# Side-chain replacements in an antibody Fv designed against SdhE

The target is the bacterial FAD assembly factor SdhE: MNRMNMPETAPEDNISIKRKQLLFRSWHRGTREIDLLLGKFADSHVPGFGAEELALYDRFLNNSDPDIYNWLTGQEPVPPAEDTAVVQLLLAFYRQK

The starting Fv, numbered sequentially along each chain, is: VH: EVQLVESGGGLVQPGGSLRLSCAASGFTIIGSLMHWVRQAPGKGLEWVASILAIVDEIYYADSVKGRFTISADTSKNTAYLQMNSLRAEDTAVYYCARLPSGSSDDEEFSVSYWGQGTLVTVSS VL: DIQMTQSPSSLSASVGDRVTITCRASQSISSYLAWYQQKPGKAPKLLIYSASNLQSGVPSRFSGSRSGTDFTLTISSLQPEDFATYYCQQDLYVDDKTTFGQGTKVEIK

A model of the two together, with the target as the first chain:
Amino acid sequence: MNRMNMPETAPEDNISIKRKQLLFRSWHRGTREIDLLLGKFADSHVPGFGAEELALYDRFLNNSDPDIYNWLTGQEPVPPAEDTAVVQLLLAFYRQK
Amino acid sequence: EVQLVESGGGLVQPGGSLRLSCAASGFTIIGSLMHWVRQAPGKGLEWVASILAIVDEIYYADSVKGRFTISADTSKNTAYLQMNSLRAEDTAVYYCARLPSGSSDDEEFSVSYWGQGTLVTVSS
Amino acid sequence: DIQMTQSPSSLSASVGDRVTITCRASQSISSYLAWYQQKPGKAPKLLIYSASNLQSGVPSRFSGSRSGTDFTLTISSLQPEDFATYYCQQDLYVDDKTTFGQGTKVEIK
Repeated sequence: MNRMNMPETAPEDNISIKRKQLLFRSWHRGTREIDLLLGKFADSHVPGFGAEELALYDRFLNNSDPDIYNWLTGQEPVPPAEDTAVVQLLLAFYRQK
Repeated sequence: EVQLVESGGGLVQPGGSLRLSCAASGFTIIGSLMHWVRQAPGKGLEWVASILAIVDEIYYADSVKGRFTISADTSKNTAYLQMNSLRAEDTAVYYCARLPSGSSDDEEFSVSYWGQGTLVTVSS
Repeated sequence: DIQMTQSPSSLSASVGDRVTITCRASQSISSYLAWYQQKPGKAPKLLIYSASNLQSGVPSRFSGSRSGTDFTLTISSLQPEDFATYYCQQDLYVDDKTTFGQGTKVEIK
């Protein structure tokens, strides 16, 4: 049985559900470049995120795809309001290249 | 203005090697999924390889896997295709391209940029 | 691996004809399909992205549609400049690959 089909939800199960949701959203933006940018980061980091990091990443993913792409590829600076610890991890993930 | 300019094609004997270059201007290749697509004389389009340099993601067609290597030098905004162990069936015009990369409704990601092509002839 | 099967391989038509070209994917690719036009000696030109979205600058006589894994490019009234070869391409990257169809040559009758 899939964990998403469990009859009751504990706090740790809600965190696991949120991780699965954010992993899915990271890989399913609809543009291959953006799927790869967010998806590879999410695979590497989201399983280790706690509730605060998940909330920050969730908020970040609500930004438009053009904005996210332009920030991560360096075409535009990240706005101060988006410059969280999670976004800094995301930028550092690509700078290892 | 976006331009892609291929170079490095030519005549080579079977078993030989060539290195193709694709110099890009008007956009940066580091964040772009870049492709090599070839077309044998009188034949259709065949995808060869792709790279997204920012995440080091590389794909190859089965027909070239193990013989060809795609790479990028982001400081020169240039992609490369190293072709080794060339065969007669590799004879084609080789295009570098940036293509639509998904079912996005955002026009920013529905671009189609192609170079002029560079001819590779593999013949004894 | 995915096969993209175009039909017909070629067709002859007259100016003003309605032309349909079909591309079938061997498995679901959602709407991740593009159509290109290529004239001899030229690089391909994008016509349709995301199965049905007309690229900017492409005449409205071109349209794309999807029914399951069957995709159709339609030219409602063929013009002299439309005699070319047409290709579909899946861009879902099934198995980390993109795939072109074999092409459909549209010739003057």

Structures and effects on binding are all computed rather than measured, and reflect a prediction model's judgement of the interface.

## The loops around target Gly30 to Glu33 and Tyr69

The first mutant combines heavy L33K and S103G. Heavy Leu33 rests against target Arg32 and Glu33, with a backbone hydrogen bond to the latter, while heavy Ser103 bonds backbone to backbone with target Gly30. The mutant scores far below the starting design, which remains the running best. It cannot be placed reliably on the target, so contacts offer no explanation, though a charged lysine may fit poorly where leucine was packed.

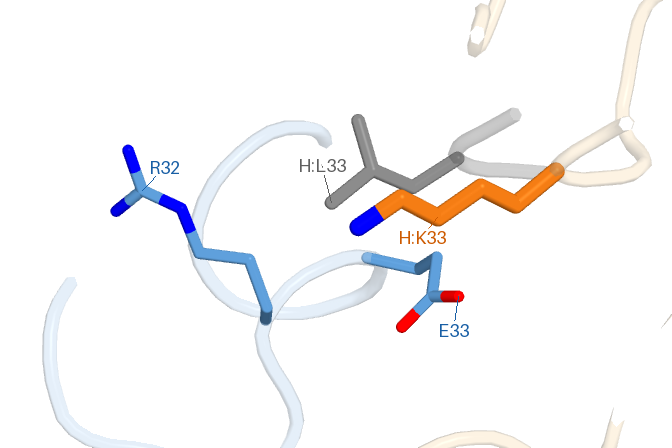
Heavy L33K is shown with the old side chain in gray, the new one in orange, and target Arg32 and Glu33 in blue. Here and below, any dashes link polar atoms that lie close in one sampled model; some don't hold up in repeat predictions, and the text doesn't count them.

Heavy E108P and light Y32F replace residues that only graze target Pro66 and Gly30, respectively. Predicted affinity is higher, and both replacements enter the running best. Light Phe32 packs against target Gly30, while heavy Pro108 makes no lasting contact. Heavy Arg98 gains a salt bridge to target Glu33 and a hydrogen bond to target Tyr69, and heavy Phe109 trades target Pro66 for Glu33. Proline may favor a useful CDR-H3 shape, but the two effects cannot be separated.

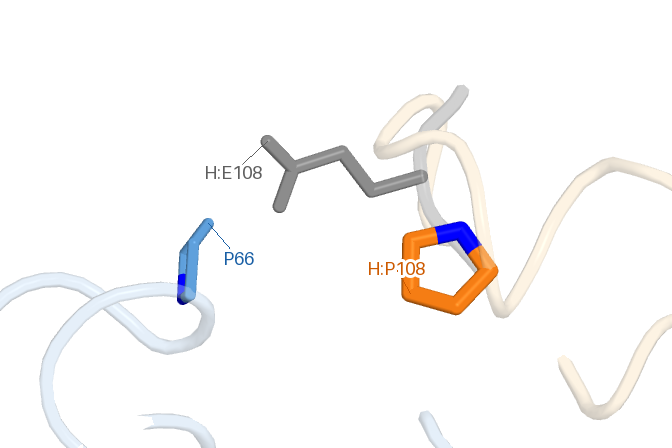
Heavy E108P is shown with target Pro66.

Heavy S32H alters a CDR-H1 residue that lightly touches target Glu33 and Tyr69, and heavy S103P alters the serine bonded to target Gly30. Computed binding goes down. Heavy His32 packs and hydrogen bonds with target Tyr69, but heavy Arg98 loses both its new interactions. Heavy Pro103 merely lies against target Gly30. Proline has no amide hydrogen to donate, so the lost backbone bond is one plausible cost.

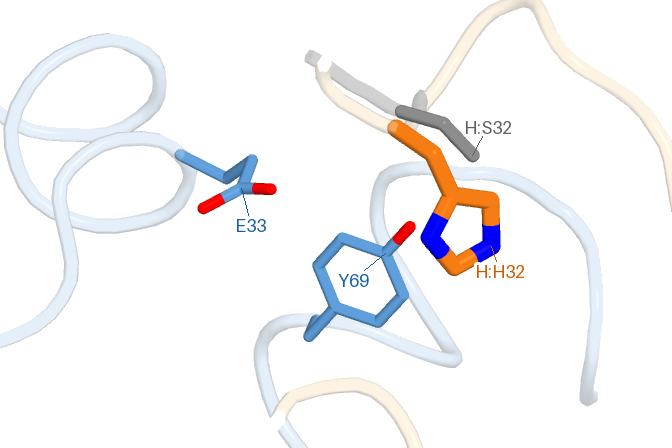
Heavy S32H appears beside target Glu33 and Tyr69.

Heavy F109Y adds a hydroxyl to a ring lodged among target Thr31, Glu33, Ile34 and Tyr69, while light L92S changes a residue with no consistent target contact. This mutant is a poorer predicted binder than the running best. Neither new side chain engages the target steadily, and the salt bridges of heavy Arg98 and light Asp96 disappear. The site may not accommodate a polar ring tip, or light Leu92 may support the neighboring loops.

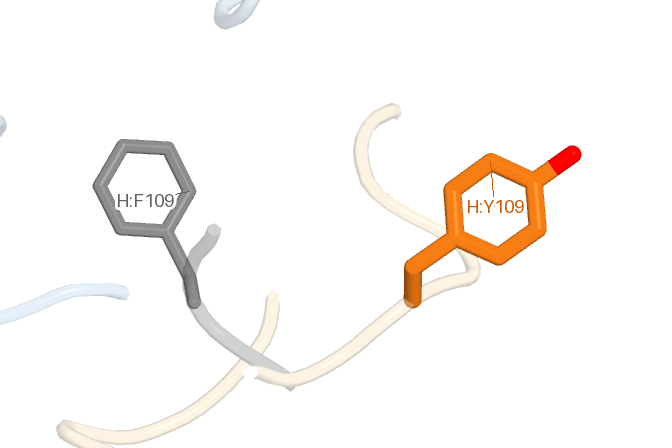
Heavy F109Y is shown with the old binder laid onto the new pose and no target residue near enough to draw.

## CDR-H2 and the neighboring loops

Heavy I54L reshapes a side chain that meets target Leu37, Thr73 and Tyr94, and heavy G102S adds one where glycine skims target Gly30. Together they are predicted to diminish binding. Heavy Leu54 no longer reaches target Thr73, although heavy Ser102 forms hydrogen bonds to target Gly30 and Thr31. Because polar groups must shed water to pair up, these bonds may not repay the loss of isoleucine's fit or glycine's flexibility.

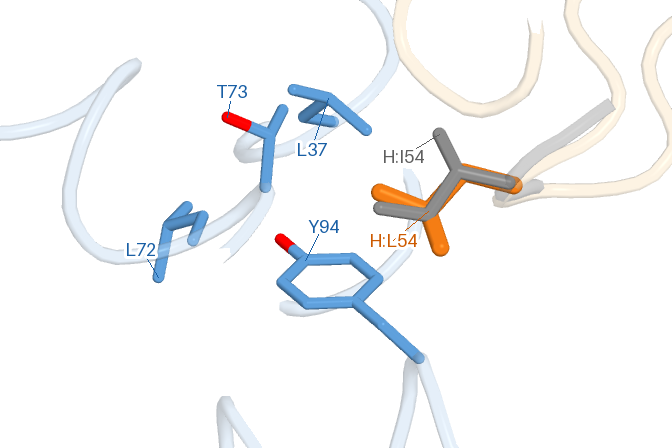
Heavy I54L is drawn with target Leu37, Leu72, Thr73 and Tyr94.

Heavy S101N and G102P change adjacent CDR-H3 positions. The serine bonds to the backbone of target Arg32 and to target Glu33, while the glycine brushes target Gly30. Predicted affinity is much lower. Heavy Asn101 keeps a bond to target Glu33 and meets target Thr31, but heavy Pro102 has no stable partner, and heavy Leu33, Asn101 and Ser103 all lack their former backbone bonds. This pattern suggests a distorted loop.

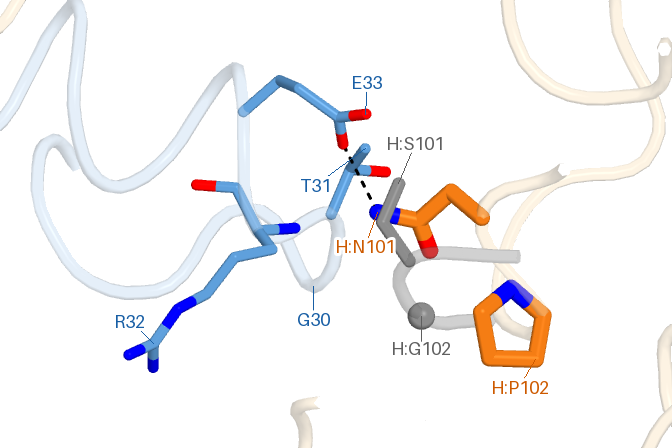
Heavy S101N and G102P are shown with target Gly30, Thr31, Arg32 and Glu33.

Heavy Y59W replaces a tyrosine hydrogen bonded to target Arg32, and heavy F109T removes the ring beside target Ile34 and Tyr69. The mutant scores below the running best. Heavy Trp59 lies on target Leu36 instead, and heavy Thr109 holds no steady contact. Threonine is probably too short to fill the space, and the missing hydrogen bond may add to the cost.

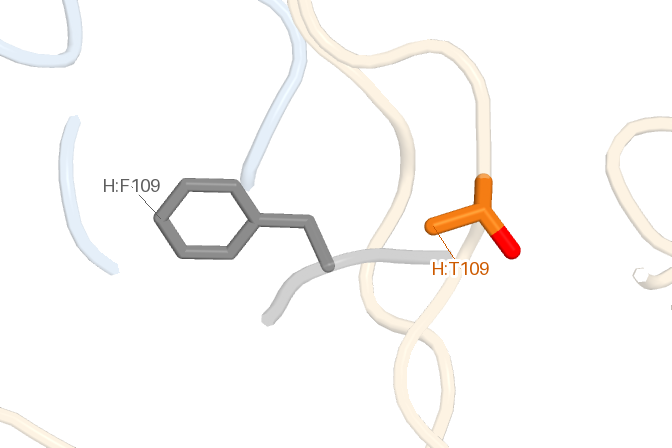
Heavy F109T is shown with the old binder superimposed on the new pose and no target residue within drawing range.

Heavy L33I moves the branch point of the residue against target Arg32 and Glu33, while heavy G102L enlarges the glycine near target Gly30. Computed binding goes down. Heavy Ile33 retains the packing but loses the backbone bond, heavy Leu102 finds no lasting partner, and heavy Ser101 loses its backbone pairing with target Arg32. Either replacement could crowd the main chain out of alignment.

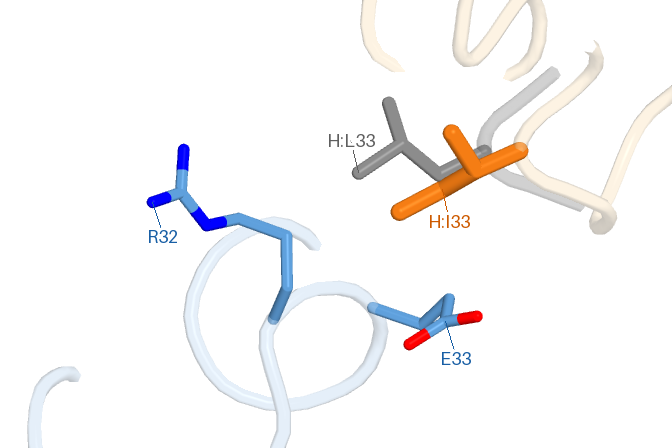
Heavy L33I appears with target Arg32 and Glu33.

Heavy G102F and F109P add a ring at the glycine grazing target Gly30 and remove the one contacting target Thr31, Glu33, Ile34 and Tyr69. The result is a far poorer predicted binder. No dependable binding arrangement emerges, so disruption of the CDR-H3 conformation is only a conjecture.

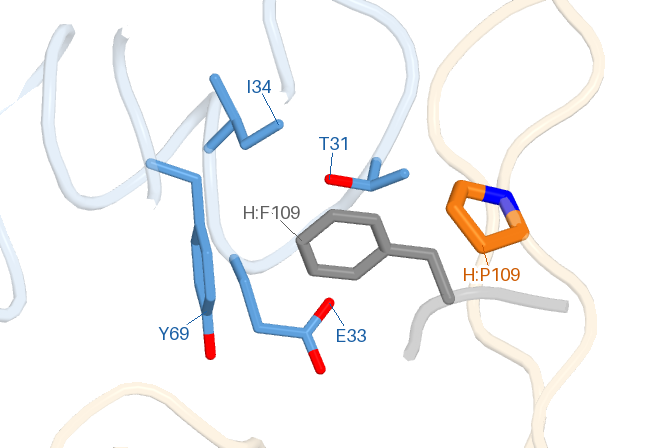
Heavy F109P is drawn with target Thr31, Glu33, Ile34 and Tyr69.

## CDR-L3 and the heavy chain's packing residues

Heavy L52A shortens a side chain lying on target Glu33 and Leu36, and light Y93D puts an acid in place of a ring against target Arg32. The pair is predicted to diminish binding sharply. Heavy Ala52 scarcely reaches target Leu36, and light Asp93 only brushes target Arg32, forming no salt bridge. A complementary charge apparently cannot make up for the packing surface lost at the two sites.

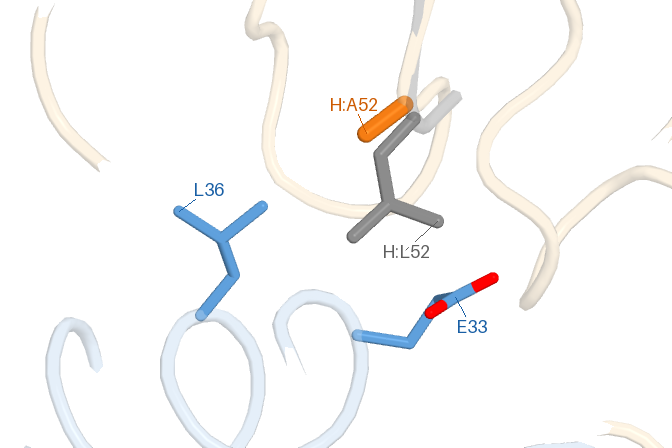
Heavy L52A is shown beside target Glu33 and Leu36.

Heavy F109L makes the contact with target Thr31, Glu33, Ile34 and Tyr69 aliphatic, while light D96R reverses the charge paired with target Arg32. This mutant scores far below the running best. Heavy Leu109 keeps the same neighbors, but light Arg96 makes no stable contact, and heavy Ser103 loses its backbone pairing. Exchanging a salt bridge for like charges is a likely cause, although leucine may contribute.

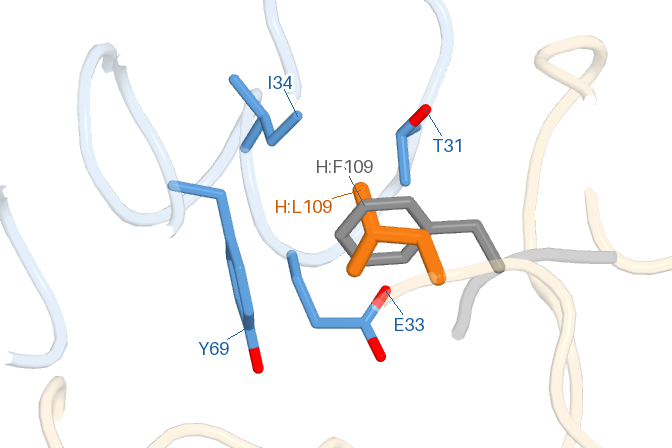
Heavy F109L appears among target Thr31, Glu33, Ile34 and Tyr69.

Heavy F109L is next paired with heavy V55Y, which enlarges a valine set against target Leu37, Lys40 and Tyr94. Predicted affinity is far lower. The Fv docks differently, with heavy Tyr55 on target Lys20 and Phe24 and heavy Leu109 on target Arg25 and Asn62. Tyrosine may be too bulky for the valine's original site.

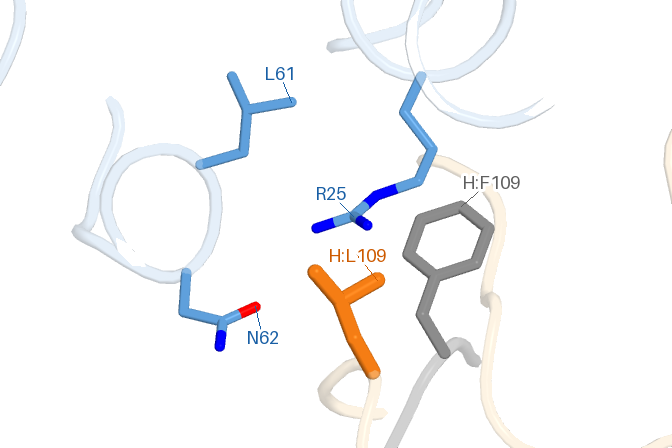
Heavy F109L is shown with target Arg25, Leu61 and Asn62, with the old binder laid onto the new pose.

Another mutant joins heavy F109L to heavy Y59H, shortening the residue that hydrogen bonds to target Arg32. Computed binding goes down steeply. Heavy His59 hardly reaches that arginine, and neither heavy Leu109 nor heavy Arg98 keeps its interaction with target Glu33. Large losses in all three leucine mutants suggest that it fills this site less well than phenylalanine, though it is never tested alone.

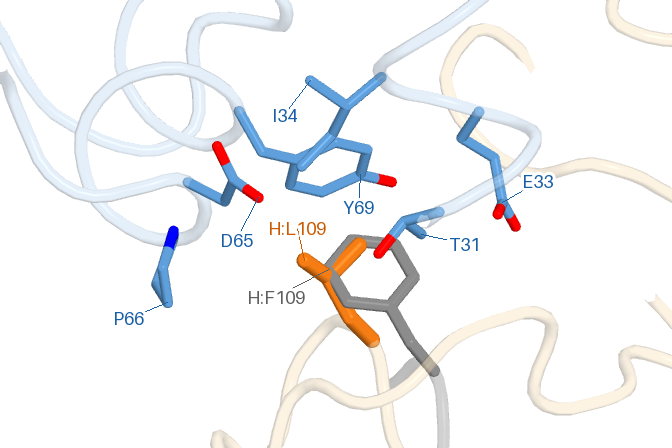
Heavy F109L is drawn with target Thr31, Glu33, Ile34, Asp65, Pro66 and Tyr69.

## The target helix around Tyr69

Heavy G31I adds a side chain to a residue whose backbone bonds to target Tyr69, and heavy D106Y replaces an aspartate resting on target Pro66. The pair is predicted to boost binding, and both are carried into the running best. Heavy Ile31 keeps the backbone bond and covers target Tyr69, Thr73 and Gln75. Heavy Tyr106 stays on target Pro66 and adds a hydrogen bond to target Asn70. Broader coverage of this helix probably helps, as may removing an acid near target Asp65. Heavy Arg98 loses its bonds here too, so they appear dispensable.

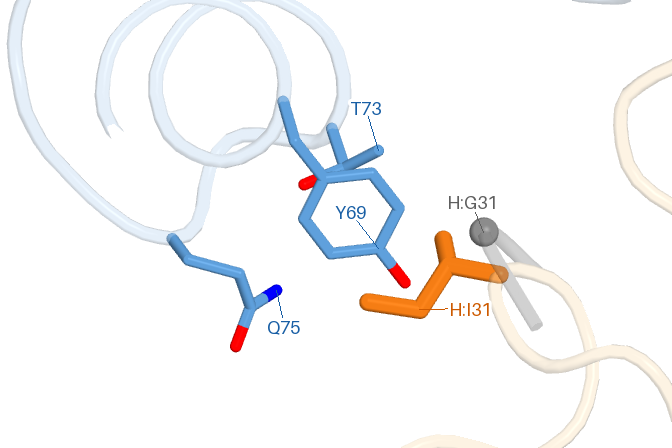
Heavy G31I is shown with target Tyr69, Thr73 and Gln75.

Heavy S32F enlarges a serine that now only skims target Tyr69, and light F32Y restores tyrosine at a position currently without steady contact. The mutant scores above the running best and takes its place. Light Tyr32 packs against target Gly30, while heavy Phe32 makes only glancing contact with target Glu33 and Tyr69. Heavy Ser101 regains a hydrogen bond to target Glu33, lost in the previous step, but gives up its backbone pairing with target Arg32. These exchanges do not clearly explain the gain.

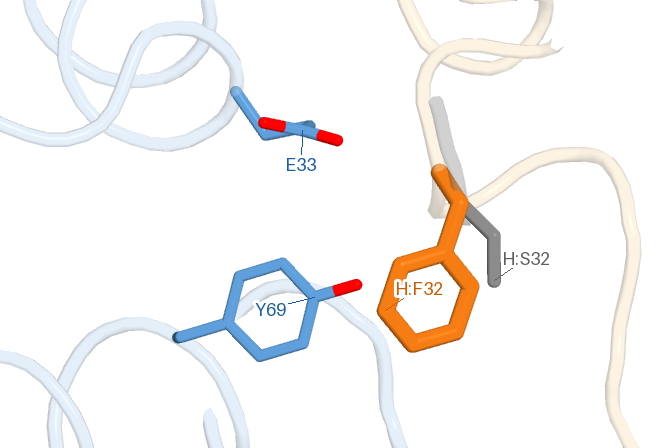
Heavy S32F appears beside target Glu33 and Tyr69.

## The interface as a whole

The best design overall carries heavy G31I, S32F, D106Y and E108P, with the light chain back at its starting sequence. It is a far better predicted binder than the starting Fv, and its interface is modelled with confidence.

Its sequence is: VH: EVQLVESGGGLVQPGGSLRLSCAASGFTIIIFLMHWVRQAPGKGLEWVASILAIVDEIYYADSVKGRFTISADTSKNTAYLQMNSLRAEDTAVYYCARLPSGSSDYEPFSVSYWGQGTLVTVSS VL: DIQMTQSPSSLSASVGDRVTITCRASQSISSYLAWYQQKPGKAPKLLIYSASNLQSGVPSRFSGSRSGTDFTLTISSLQPEDFATYYCQQDLYVDDKTTFGQGTKVEIK

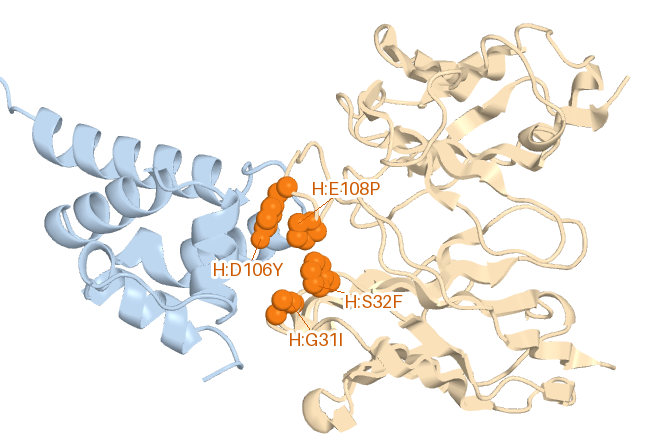
The whole final complex shows the target in pale blue, the binder in pale orange and the side chains that differ from the start as orange spheres.

Since replacements come in pairs, preferences at single positions remain inferences. Around target Gly30 to Ile34, the predictions favor leucine at heavy 33, a plain aromatic ring at heavy 109, and the small heavy Ser101, Gly102 and Ser103, whose serines supply hydrogen bonds. Target Arg32 is best served by an acid at light 96 and tyrosines at light 93 and heavy 59. The patch around target Leu36, Leu37 and Tyr94 suits the aliphatic heavy Leu52, Ile54 and Val55, with heavy Glu57 pairing with target Lys40.

Along the helix bearing target Tyr69, the predictions favor larger side chains: a branched hydrophobic residue at heavy 31, a hydrogen-bonding aromatic at heavy 106 and, less clearly, phenylalanine at heavy 32, with proline at heavy 108 nearby. They disfavor replacing heavy Phe109, putting bulk or proline into heavy 101 to 103, shrinking heavy Leu52, enlarging heavy Val55, and bringing positive charge near target Arg32.